# Designing an Fv against a Rathayibacter ArsR/SmtB transcription factor

The site on this Rathayibacter ArsR/SmtB family transcription factor posed a problem of mixed chemistry. Lysines and an arginine lay close to acidic residues, while small polar side chains ran between aromatic and aliphatic ones. An antibody Fv had to accommodate both signs of charge and the nonpolar surface beside them.

Target sequence: MTSEPGTPDVPALPPEVLLTQAVLAKKNGEVIRALWGETGMYFGDLKRSVDMTDASLSRCLSTLESAGIVRVSTHLPPGGRRGVSVMYSIDTERFDEVLNGFTLWIKSNHTP

Starting Fv: VH: EVQLVESGGGLVQPGGSLRLSCAASGFTVSKYVMHWVRQAPGKGLEWVASISESTGKSYYADSVKGRFTISADTSKNTAYLQMNSLRAEDTAVYYCARDSNLDGIEYWGQGTLVTVSS VL: DIQMTQSPSSLSASVGDRVTITCRASQSIDDDLAWYQQKPGKAPKLLIYSADNLASGVPSRFSGSRSGTDFTLTISSLQPEDFATYYCQQDKSDPLTFGQGTKVEIK

The predicted pose of the binder on its target:
């Protein structure tokens, strides 16, 4: 067993399982809920709607954007967003796709 | 393998400036929140600043706000701490650290010593 | 700011002892608490995240628990390599804050 979180040292899980685990982490779920049904929120608006530190919210948004669950209003890459107001929203179709992939894996009853 | 290597520490007079670097390997700096955490000699840990390239946000402890600037250069995979108007109470070992995918600060550099003294 | 108050500030123990360190938050922080181990001249090492989850590679003799705003780090059977300073840290409310530390010394 490795001593480093975030570096896999177990048998590889299917990508859809790993993605769902990231998406459903407690603080990530809180961000998804805050954005659900909204046309979009800026970081400050979102920060007022969730109960976590700035760093935690930034981590959640980065994870959810990488998973395709959260969309951003700008075409700038993550390293180019300094000083730019970015609006966050949920890609509900992608969210459903992720959960459906996990659901199909759960229902699979075959030996790989 | 994740590694963080700090550099740029040293002796500086009060009112002076110093720039710390944190060279990262094994991960992409723009994908994670990066922190600077300091420890004065014989004292505990104190959070100093954080940067998220993905959100474009930077955050500072009140004790350093207006004097320190955290930044990152994604092309060099390096985070920086620009420290201006240094004071004796800024004397500390400065650690660069990467936030986790989970709660907690998972990876830490070995630190670089900053001494602010006449 | 949320104050994290650790107790005791130091303790002496023998190899094999059960050691308990507490950390009290000045207000509710849910489970948003981490524990770190730091040996002299070294960087802190994450032990526990989210109050009671063992970080990867951390021995099972370490455990965390929560009761309201009181958090406990327990070492069930102290080993020679566990003599260190331990810090708690909250990640619920800005700014991030650490406890003052608990030094575990050999008796």
């Amino acid at each position: 067993m490795t001593s480093e979180p975030g570096t896999p040292d177990v048998p590889a899980l299917p990508p859809e399982v790993l993605l769902t685990q990231a998406v459903l982490a407690k603080k990530n779920g809180e961000v998804i809920r805050a954005l659900w049904g909204e046309t979009g929120m800026y970081f400050g608006d979102l920060k007022r709607s969730v109960d976590m530190t700035d760093a935690s919210l930034s981590r959640c948004l980065s994870t959810l954007e990488s998973a395709g669950i959260v969309r951003v209003s700008t075409h700038l890459p993550p390293g180019g967003r300094r000083g730019v107001s970015v609006m966050y929203s949920i890609d509900t179709e992608r969210f459903d796709e992720v959960l459906n992939g996990f659901t199909l894996w759960i229902k699979s009853n075959h030996t790989p | 393998e994740v590694q963080l290597v700090e550099s740029g520490g040293g002796l500086v007079q009060p009112g002076g400036s110093l720039r710390l670097s944190c060279a990262a390997s094994g991960f992409t700096v723009s994908k994670y929140v990066m922190h600077w955490v300091r420890q004065a000699p014989g004292k505990g840990l104190e959070w100093v600043a954080s940067i998220s390239e993905s959100t474009g946000k930077s955050y500072y402890a009140d004790s350093v706000k207006g004097r320190f600037t955290i930044s990152a250069d994604t092309s060099k995979n390096t985070a920086y701490l620009q420290m201006n108007s240094l004071r004796a109470e800024d004397t500390a070992v400065y650690y660069c650290a990467r936030d986790s995918n989970l709660d907690g600060i998972e990876y830490w550099g070995q630190g670089t010593l900053v001494t602010v003294s006449s | 700011d949320i104050q994290m108050t650790q107790s005791p500030s130091s303790l002496s123990a023998s190899v094999g002892d059960r050691v308990t360190i507490t950390c009290r938050a000045s207000q509710s922080i849910d489970d948003d608490l981490a524990w770190y181990q730091q040996k002299p001249g070294k960087a802190p090492k994450l032990l526990i995240y989210s109050a009671d989850n063992l970080a990867s590679g951390v021995p099972s003799r370490f455990s965390g628990s929560r009761s309201g705003t009181d958090f406990t780090l327990t070492i069930s059977s102290l080993q020679p390599e566990d003599f260190a300073t331990y810090y708690c840290q909250q990640d619920k409310s800005d700014p991030l804050t650490f406890g003052q530390g608990t030094k575990v010394e050999i008796k």

All structures and binding changes described here came from a structure prediction model's assessment of each variant, and none was measured. Binder residues are marked HC (heavy chain) or LC (light chain) and numbered sequentially along each chain; unmarked residues belong to the target. Each design was built on and compared with the template, the best sequence up to that point.

In the starting model, HC CDR2 lay against F43, S58 and L61. Aspartates from HC CDR3 and the light chain met K27 and R59, while LC CDR3 also reached K47 and the loop containing D51 and T53.

## HC CDR3 and the basic patch

With HC L102Q, predicted affinity rose. The leucine in CDR3 had only grazed R59, and the glutamine did the same, while HC V33 lost its contact with A55. A polar amide may have suited these charged surroundings better, but the contacts did not explain the gain. This design became the template.

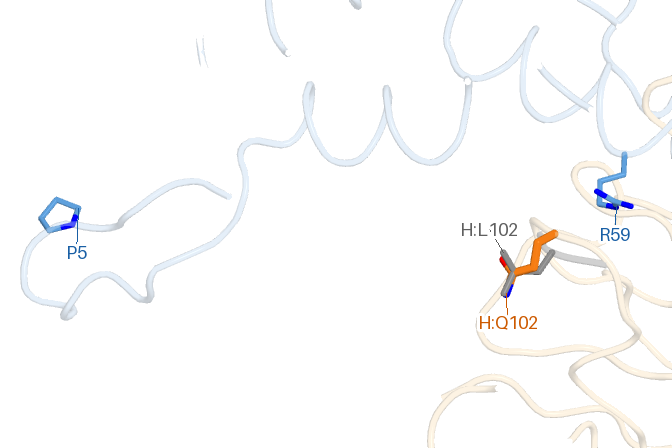
HC L102Q is shown with P5 and R59, with the old side chain in gray, the new one in orange and target residues in blue. Each close-up shows one of several predicted models, with close polar atoms joined by dashes; the description keeps to bonds found in a majority of the models.

The pair HC D103K and LC D30Q was strongly disfavored by the calculation. HC D103 had formed salt bridges with K27 and R59, and LC D30, in CDR1, had sat near the like charge of D51. The model could not place the new Fv reliably. A lysine facing two positive residues was a plausible cause, though the substitutions were not separated.

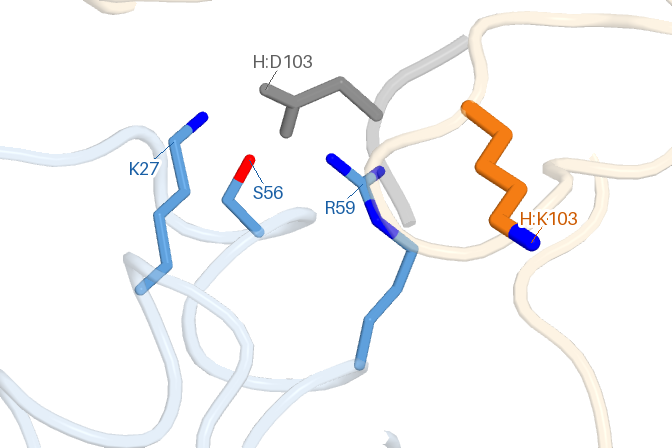
HC D103K is shown with K27, S56 and R59.

HC H35Y with HC D103G made the Fv much less likely to bind, by the model, and again no dependable complex emerged. Glycine removed the carboxylate that had paired with K27 and R59, while tyrosine added bulk at a CDR1 position that had just brushed A55. Either could have been responsible.

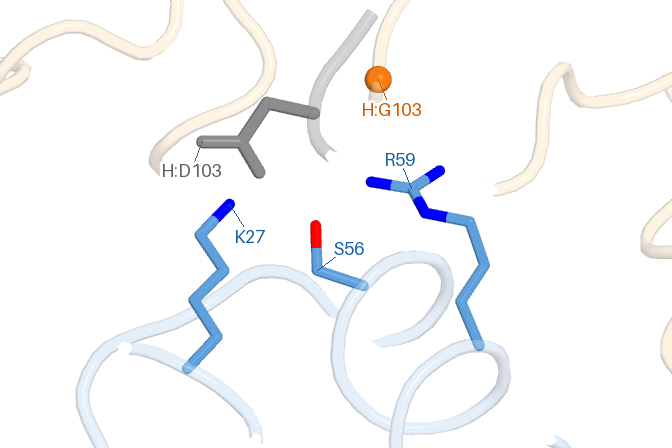
HC D103G is shown with K27, S56 and R59.

## HC CDR2 and LC CDR3

Combining HC T55S and HC Q102Y was predicted to be very harmful. The threonine had rested against F43, S58 and L61 and hydrogen-bonded to S58. Serine kept a hydroxyl but lacked the methyl group, and tyrosine brought a large ring to a position near R59. The binding geometry was too uncertain to tell which mattered.

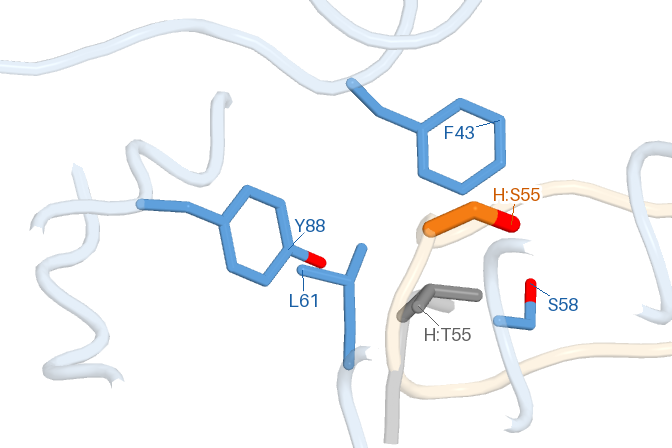
HC T55S is shown with F43, S58, L61 and Y88.

Predicted affinity fell sharply with LC D94E alone. The aspartate had made a salt bridge with K47, contacted T53 and D54, and hydrogen-bonded to the D54 backbone despite their like charges. Glutamate added only a methylene, yet on this template the model found no convincing placement, leaving no new contacts to account for the loss.

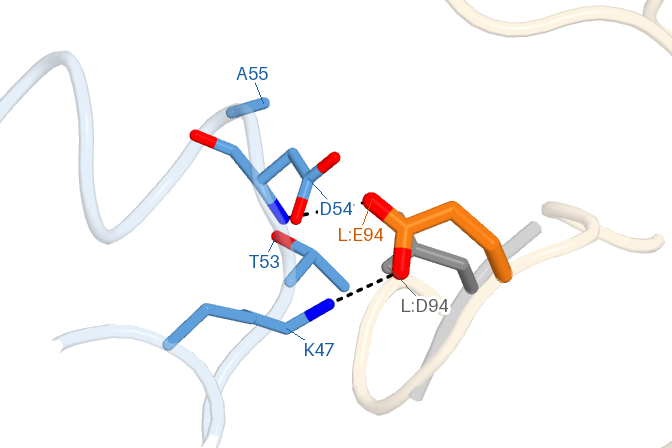
LC D94E is shown with K47, T53, D54 and A55.

HC T55Y together with HC K57W was favored by the calculation. The tyrosine retained the threonine's contacts with F43, S58 and L61, reached Y88, and hydrogen-bonded to E65 and the S62 backbone. The lysine had contacted only F43, whereas tryptophan also covered D54 and A55 and supplied a hydrogen bond to S58, replacing the threonine's.

Elsewhere, HC V33 shifted from S58 and R59 back to A55, and HC E53 lost contact with G79. The two rings probably helped by covering more of the helical surface while still offering polar groups to it. Both entered the template.

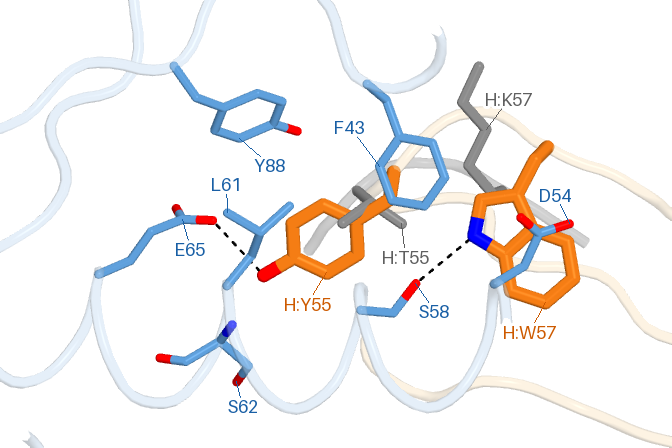
HC T55Y and HC K57W are shown with F43, D54, S58, L61, S62, E65 and Y88.

The triple substitution HC G56F, HC Y59N and LC D94E raised predicted affinity. Phenylalanine reached V86 on a target strand, where glycine had made no lasting contact. Asparagine hydrogen-bonded to D54, which the tyrosine had only skimmed in the template. Glutamate kept the aspartate's interactions with K47, T53 and D54.

All three were carried forward. The new CDR2 contacts offered a likely explanation, though no substitution could be credited individually. LC D94E, so costly alone on the earlier template, was accommodated in this different setting.

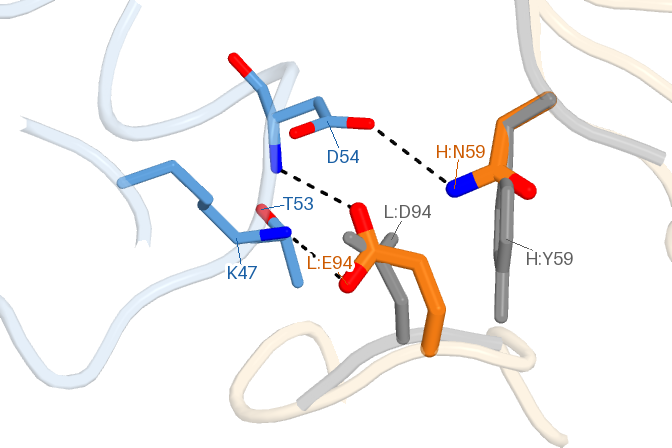
LC D94E and HC Y59N are shown with K47, T53 and D54.

HC S54Y left predicted affinity essentially unchanged. The serine had made only slight contact with Y88, while the tyrosine lay against E65 and hydrogen-bonded to it. Since HC Y55 already engaged E65, a second partner may have added little. The template kept serine.

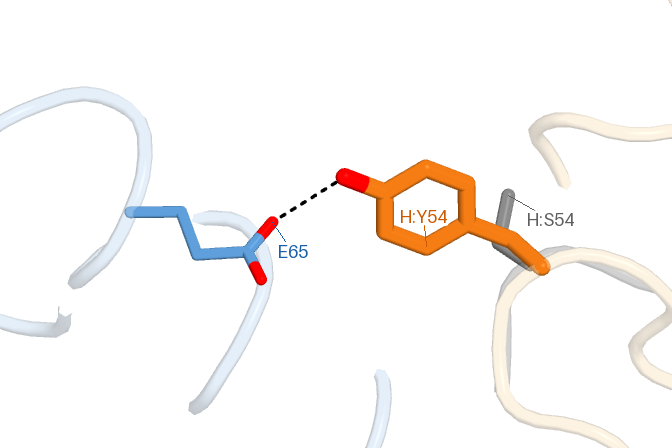
HC S54Y is shown with E65.

The model judged HC W57F less likely to bind. Phenylalanine still met F43 and D54 but lost the contact with A55 and, lacking the indole NH, the hydrogen bond to S58. The bond from HC Y55 to E65 also disappeared. This suggested that tryptophan's size and donor group mattered beyond its being aromatic.

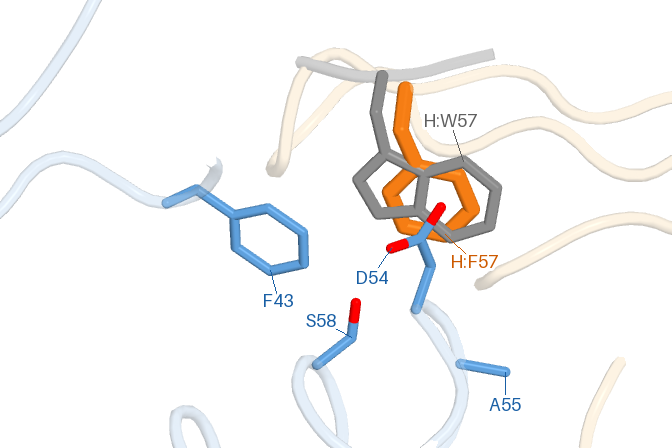
HC W57F is shown with F43, D54, A55 and S58.

## The charged contacts and the helical surface

HC D103R, LC S93V and LC E94K together produced a large fall in predicted affinity. The arginine lay against K27 and R59 without the aspartate's salt bridges. The lysine gave up the bridge to K47 and the hydrogen bond to the D54 backbone, and valine, like serine, scarcely met T53. HC Q102 also lost a backbone hydrogen bond to R59 that was present in the template. Reversing two charges that faced basic residues was the likeliest cause.

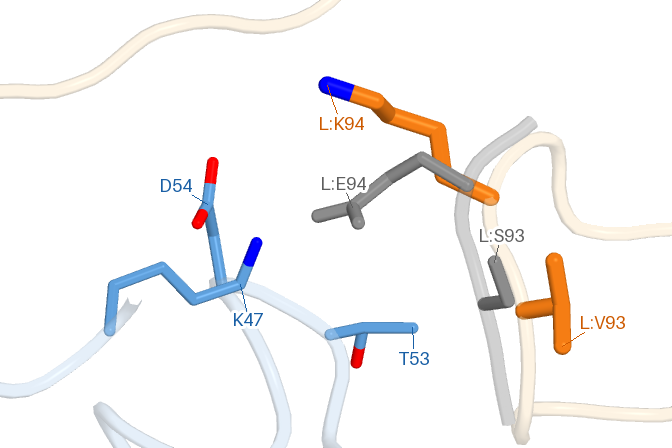
LC E94K and LC S93V are shown with K47, T53 and D54.

The calculation disfavored the combination of HC D99E, LC D32W and LC D91E. HC E99 preserved the salt bridge to R59, but LC E91 lost both its own bridge to R59 and the hydrogen bond to T53. Tryptophan traded the aspartate's salt bridge with K27 for contacts with K27 and M52, and HC F56 came away from V86. The added bulk apparently did not compensate for the lost polar pairings.

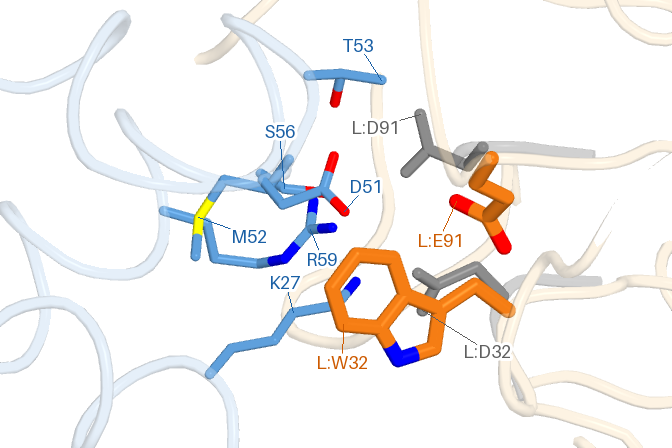
LC D91E and LC D32W are shown with K27, D51, M52, T53, S56 and R59.

Restoring two starting residues through HC Y55T and HC Q102L was predicted to be harmful. Threonine contacted F43 and hydrogen-bonded to S58, but fell short of L61, S62, E65 and Y88. Leucine made no steady contact, and the backbone hydrogen bond to R59 was lost. The result agreed with the earlier gains without dividing the cost between the positions.

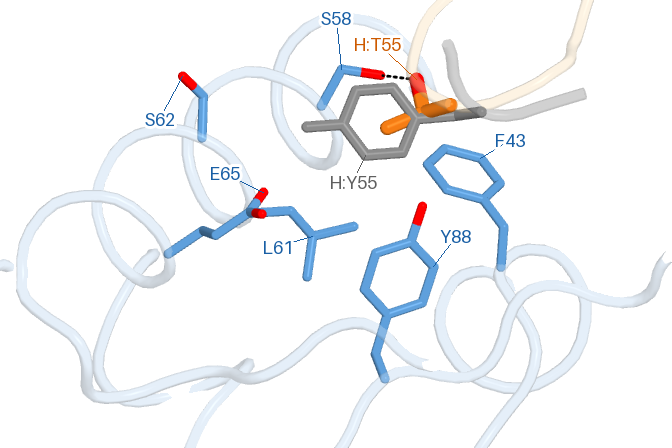
HC Y55T is shown with F43, S58, L61, S62, E65 and Y88.

Predicted affinity also dropped with HC Y55F and LC D32W. Phenylalanine kept most of the tyrosine's packing, including F43, L61 and Y88, but had no hydroxyl to bond to E65 or the S62 backbone. Tryptophan again lay against K27 and M52 in place of a salt bridge. Each substitution removed polar interactions, so the loss could not be assigned to the hydroxyl alone.

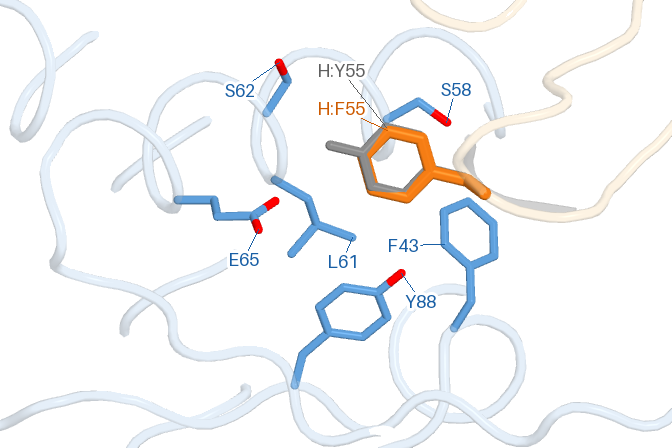
HC Y55F is shown with F43, S58, L61, S62, E65 and Y88.

An Fv carrying HC D99Y and LC E94I was far less likely to bind, by the model. Tyrosine contacted A55 and R59 and hydrogen-bonded to S56, but gave up the salt bridge to R59. Isoleucine lost the K47 bridge and the D54 backbone bond, retaining only a glancing contact with T53.

The disruption spread: HC Q102 and LC D91 lost their bonds to R59, and LC D30 exchanged the template's salt bridge with K26 for proximity to the acidic D51. Removing two carboxylates appeared to unsettle the wider charged network.

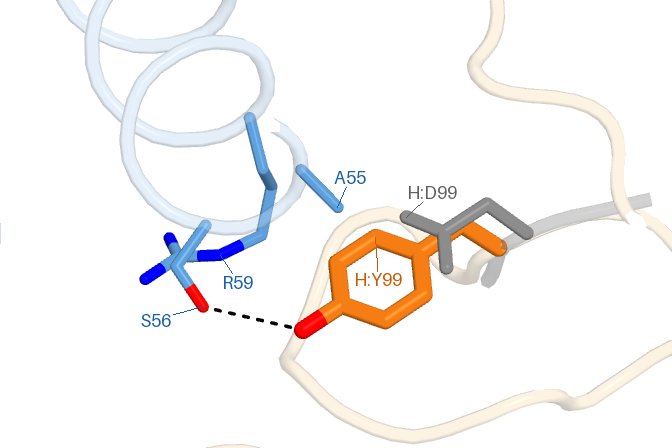
HC D99Y is shown with A55, S56 and R59.

LC D91N was predicted to be harmless, though no improvement. The aspartate's hydrogen bond to T53 and salt bridge to R59 gave way to light contacts with K27, T53, S56 and R59. This charge may have been dispensable because HC D99 and HC D103 also paired with R59. The template retained aspartate.

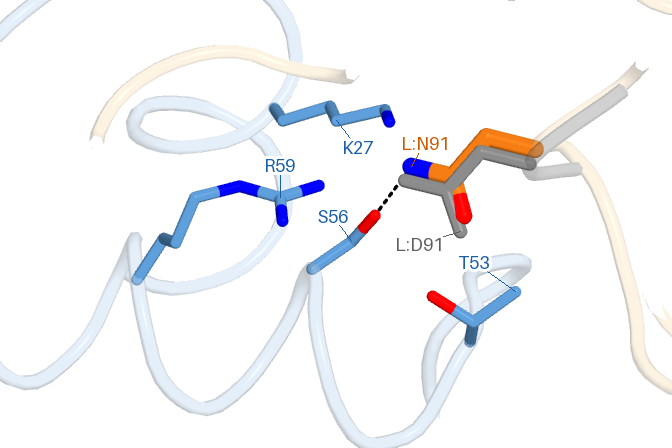
LC D91N is shown with K27, T53, S56 and R59.

HC Y55L with HC D103E lowered predicted affinity. Leucine reached only F43 and S58 and made neither of the tyrosine's hydrogen bonds. Glutamate kept the salt bridge to K27 but merely rested against R59, and HC Q102 lost its backbone bond to that arginine. Both the ring's reach and the aspartate's shorter geometry could have mattered.

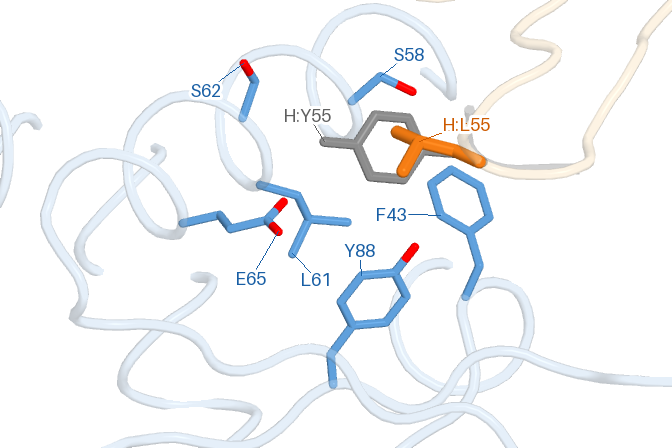
HC Y55L is shown with F43, S58, L61, S62, E65 and Y88.

## Contacts at A55, V86 and T53

HC V33L, in CDR1, was disfavored by the calculation. Leucine kept the valine's contact with A55 and added one with S58, so the contacts did not explain the decline. It may have crowded a region already occupied by the CDR2 rings.

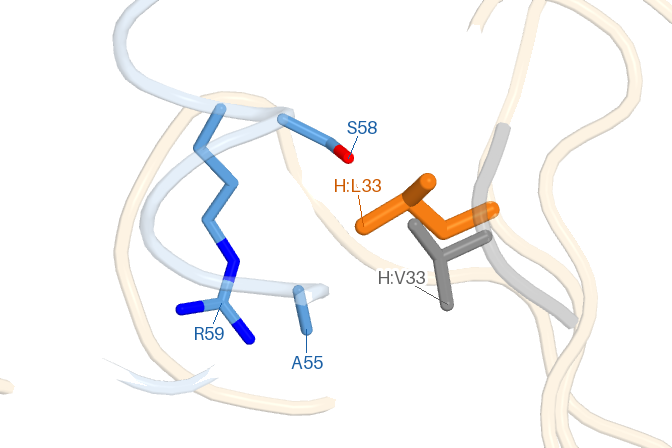
HC V33L is shown with A55, S58 and R59.

Pairing HC F56I with LC L96A made binding less likely in the model. Isoleucine still contacted V86, as phenylalanine had, while alanine lost the leucine's faint contact with T53. The smaller side chains may have covered less surface or supported their loops less well, but the contacts changed too little to say.

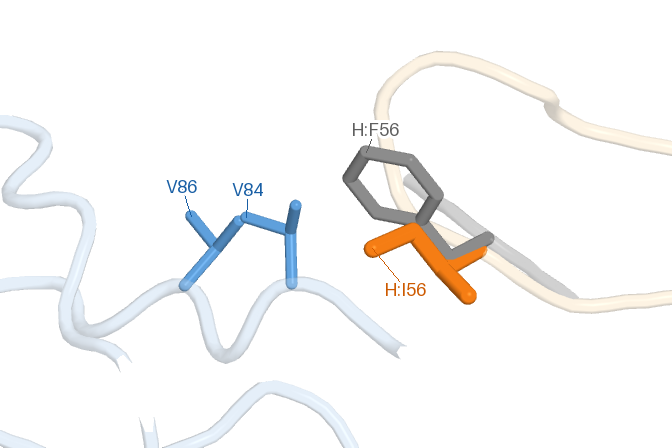
HC F56I is shown with V84 and V86.

## The resulting complex

The best design overall was the template established by the seventh design. It carried HC T55Y, G56F, K57W, Y59N and L102Q, together with LC D94E. Its predicted affinity was far above that of the starting Fv, and its interface was modelled with confidence.

Final Fv: VH: EVQLVESGGGLVQPGGSLRLSCAASGFTVSKYVMHWVRQAPGKGLEWVASISESYFWSNYADSVKGRFTISADTSKNTAYLQMNSLRAEDTAVYYCARDSNQDGIEYWGQGTLVTVSS VL: DIQMTQSPSSLSASVGDRVTITCRASQSIDDDLAWYQQKPGKAPKLLIYSADNLASGVPSRFSGSRSGTDFTLTISSLQPEDFATYYCQQDKSEPLTFGQGTKVEIK

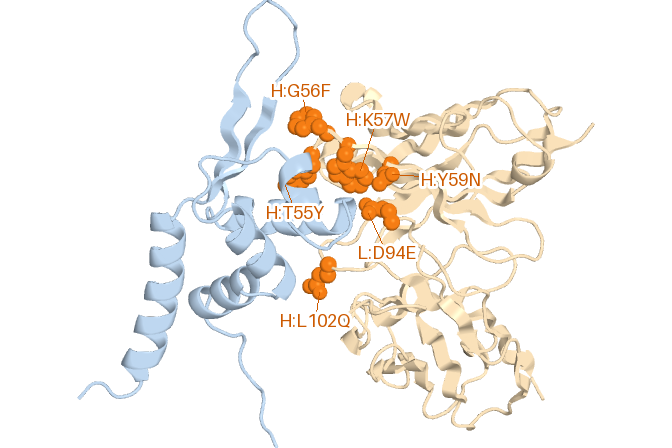
The whole final complex is shown with the target in pale blue, the binder in pale orange and side chains that differ from the start as orange spheres.

## What this target wants from a binder

The predictions favored large aromatic side chains with hydrogen-bonding groups over the helical surface. HC Y55 spanned F43, L61 and Y88 while bonding to S62 and E65, and HC W57 covered F43, D54 and A55 while bonding to S58. The favored combination also included HC F56 against V86, HC N59 bonded to D54, a compact HC V33 against A55 and a polar HC Q102 near R59.

At the basic residues, the predictions favored carboxylates: HC D103 between K27 and R59, HC D99 at R59, LC D32 at K27 and LC E94 at K47, although the preferred length of that last acid depended on its setting. LC D30 at K26 and LC K92 at D51 completed the charge pairing. LC position 91 tolerated a neutral amide.

The changes to avoid, according to the model, were positive charges facing the basic residues, hydrophobic replacements for the main salt bridges, smaller side chains at HC positions 55 and 57, and leucine at HC position 33. Much of this evidence came from combined substitutions, so it supported the overall pattern more firmly than any single residue choice.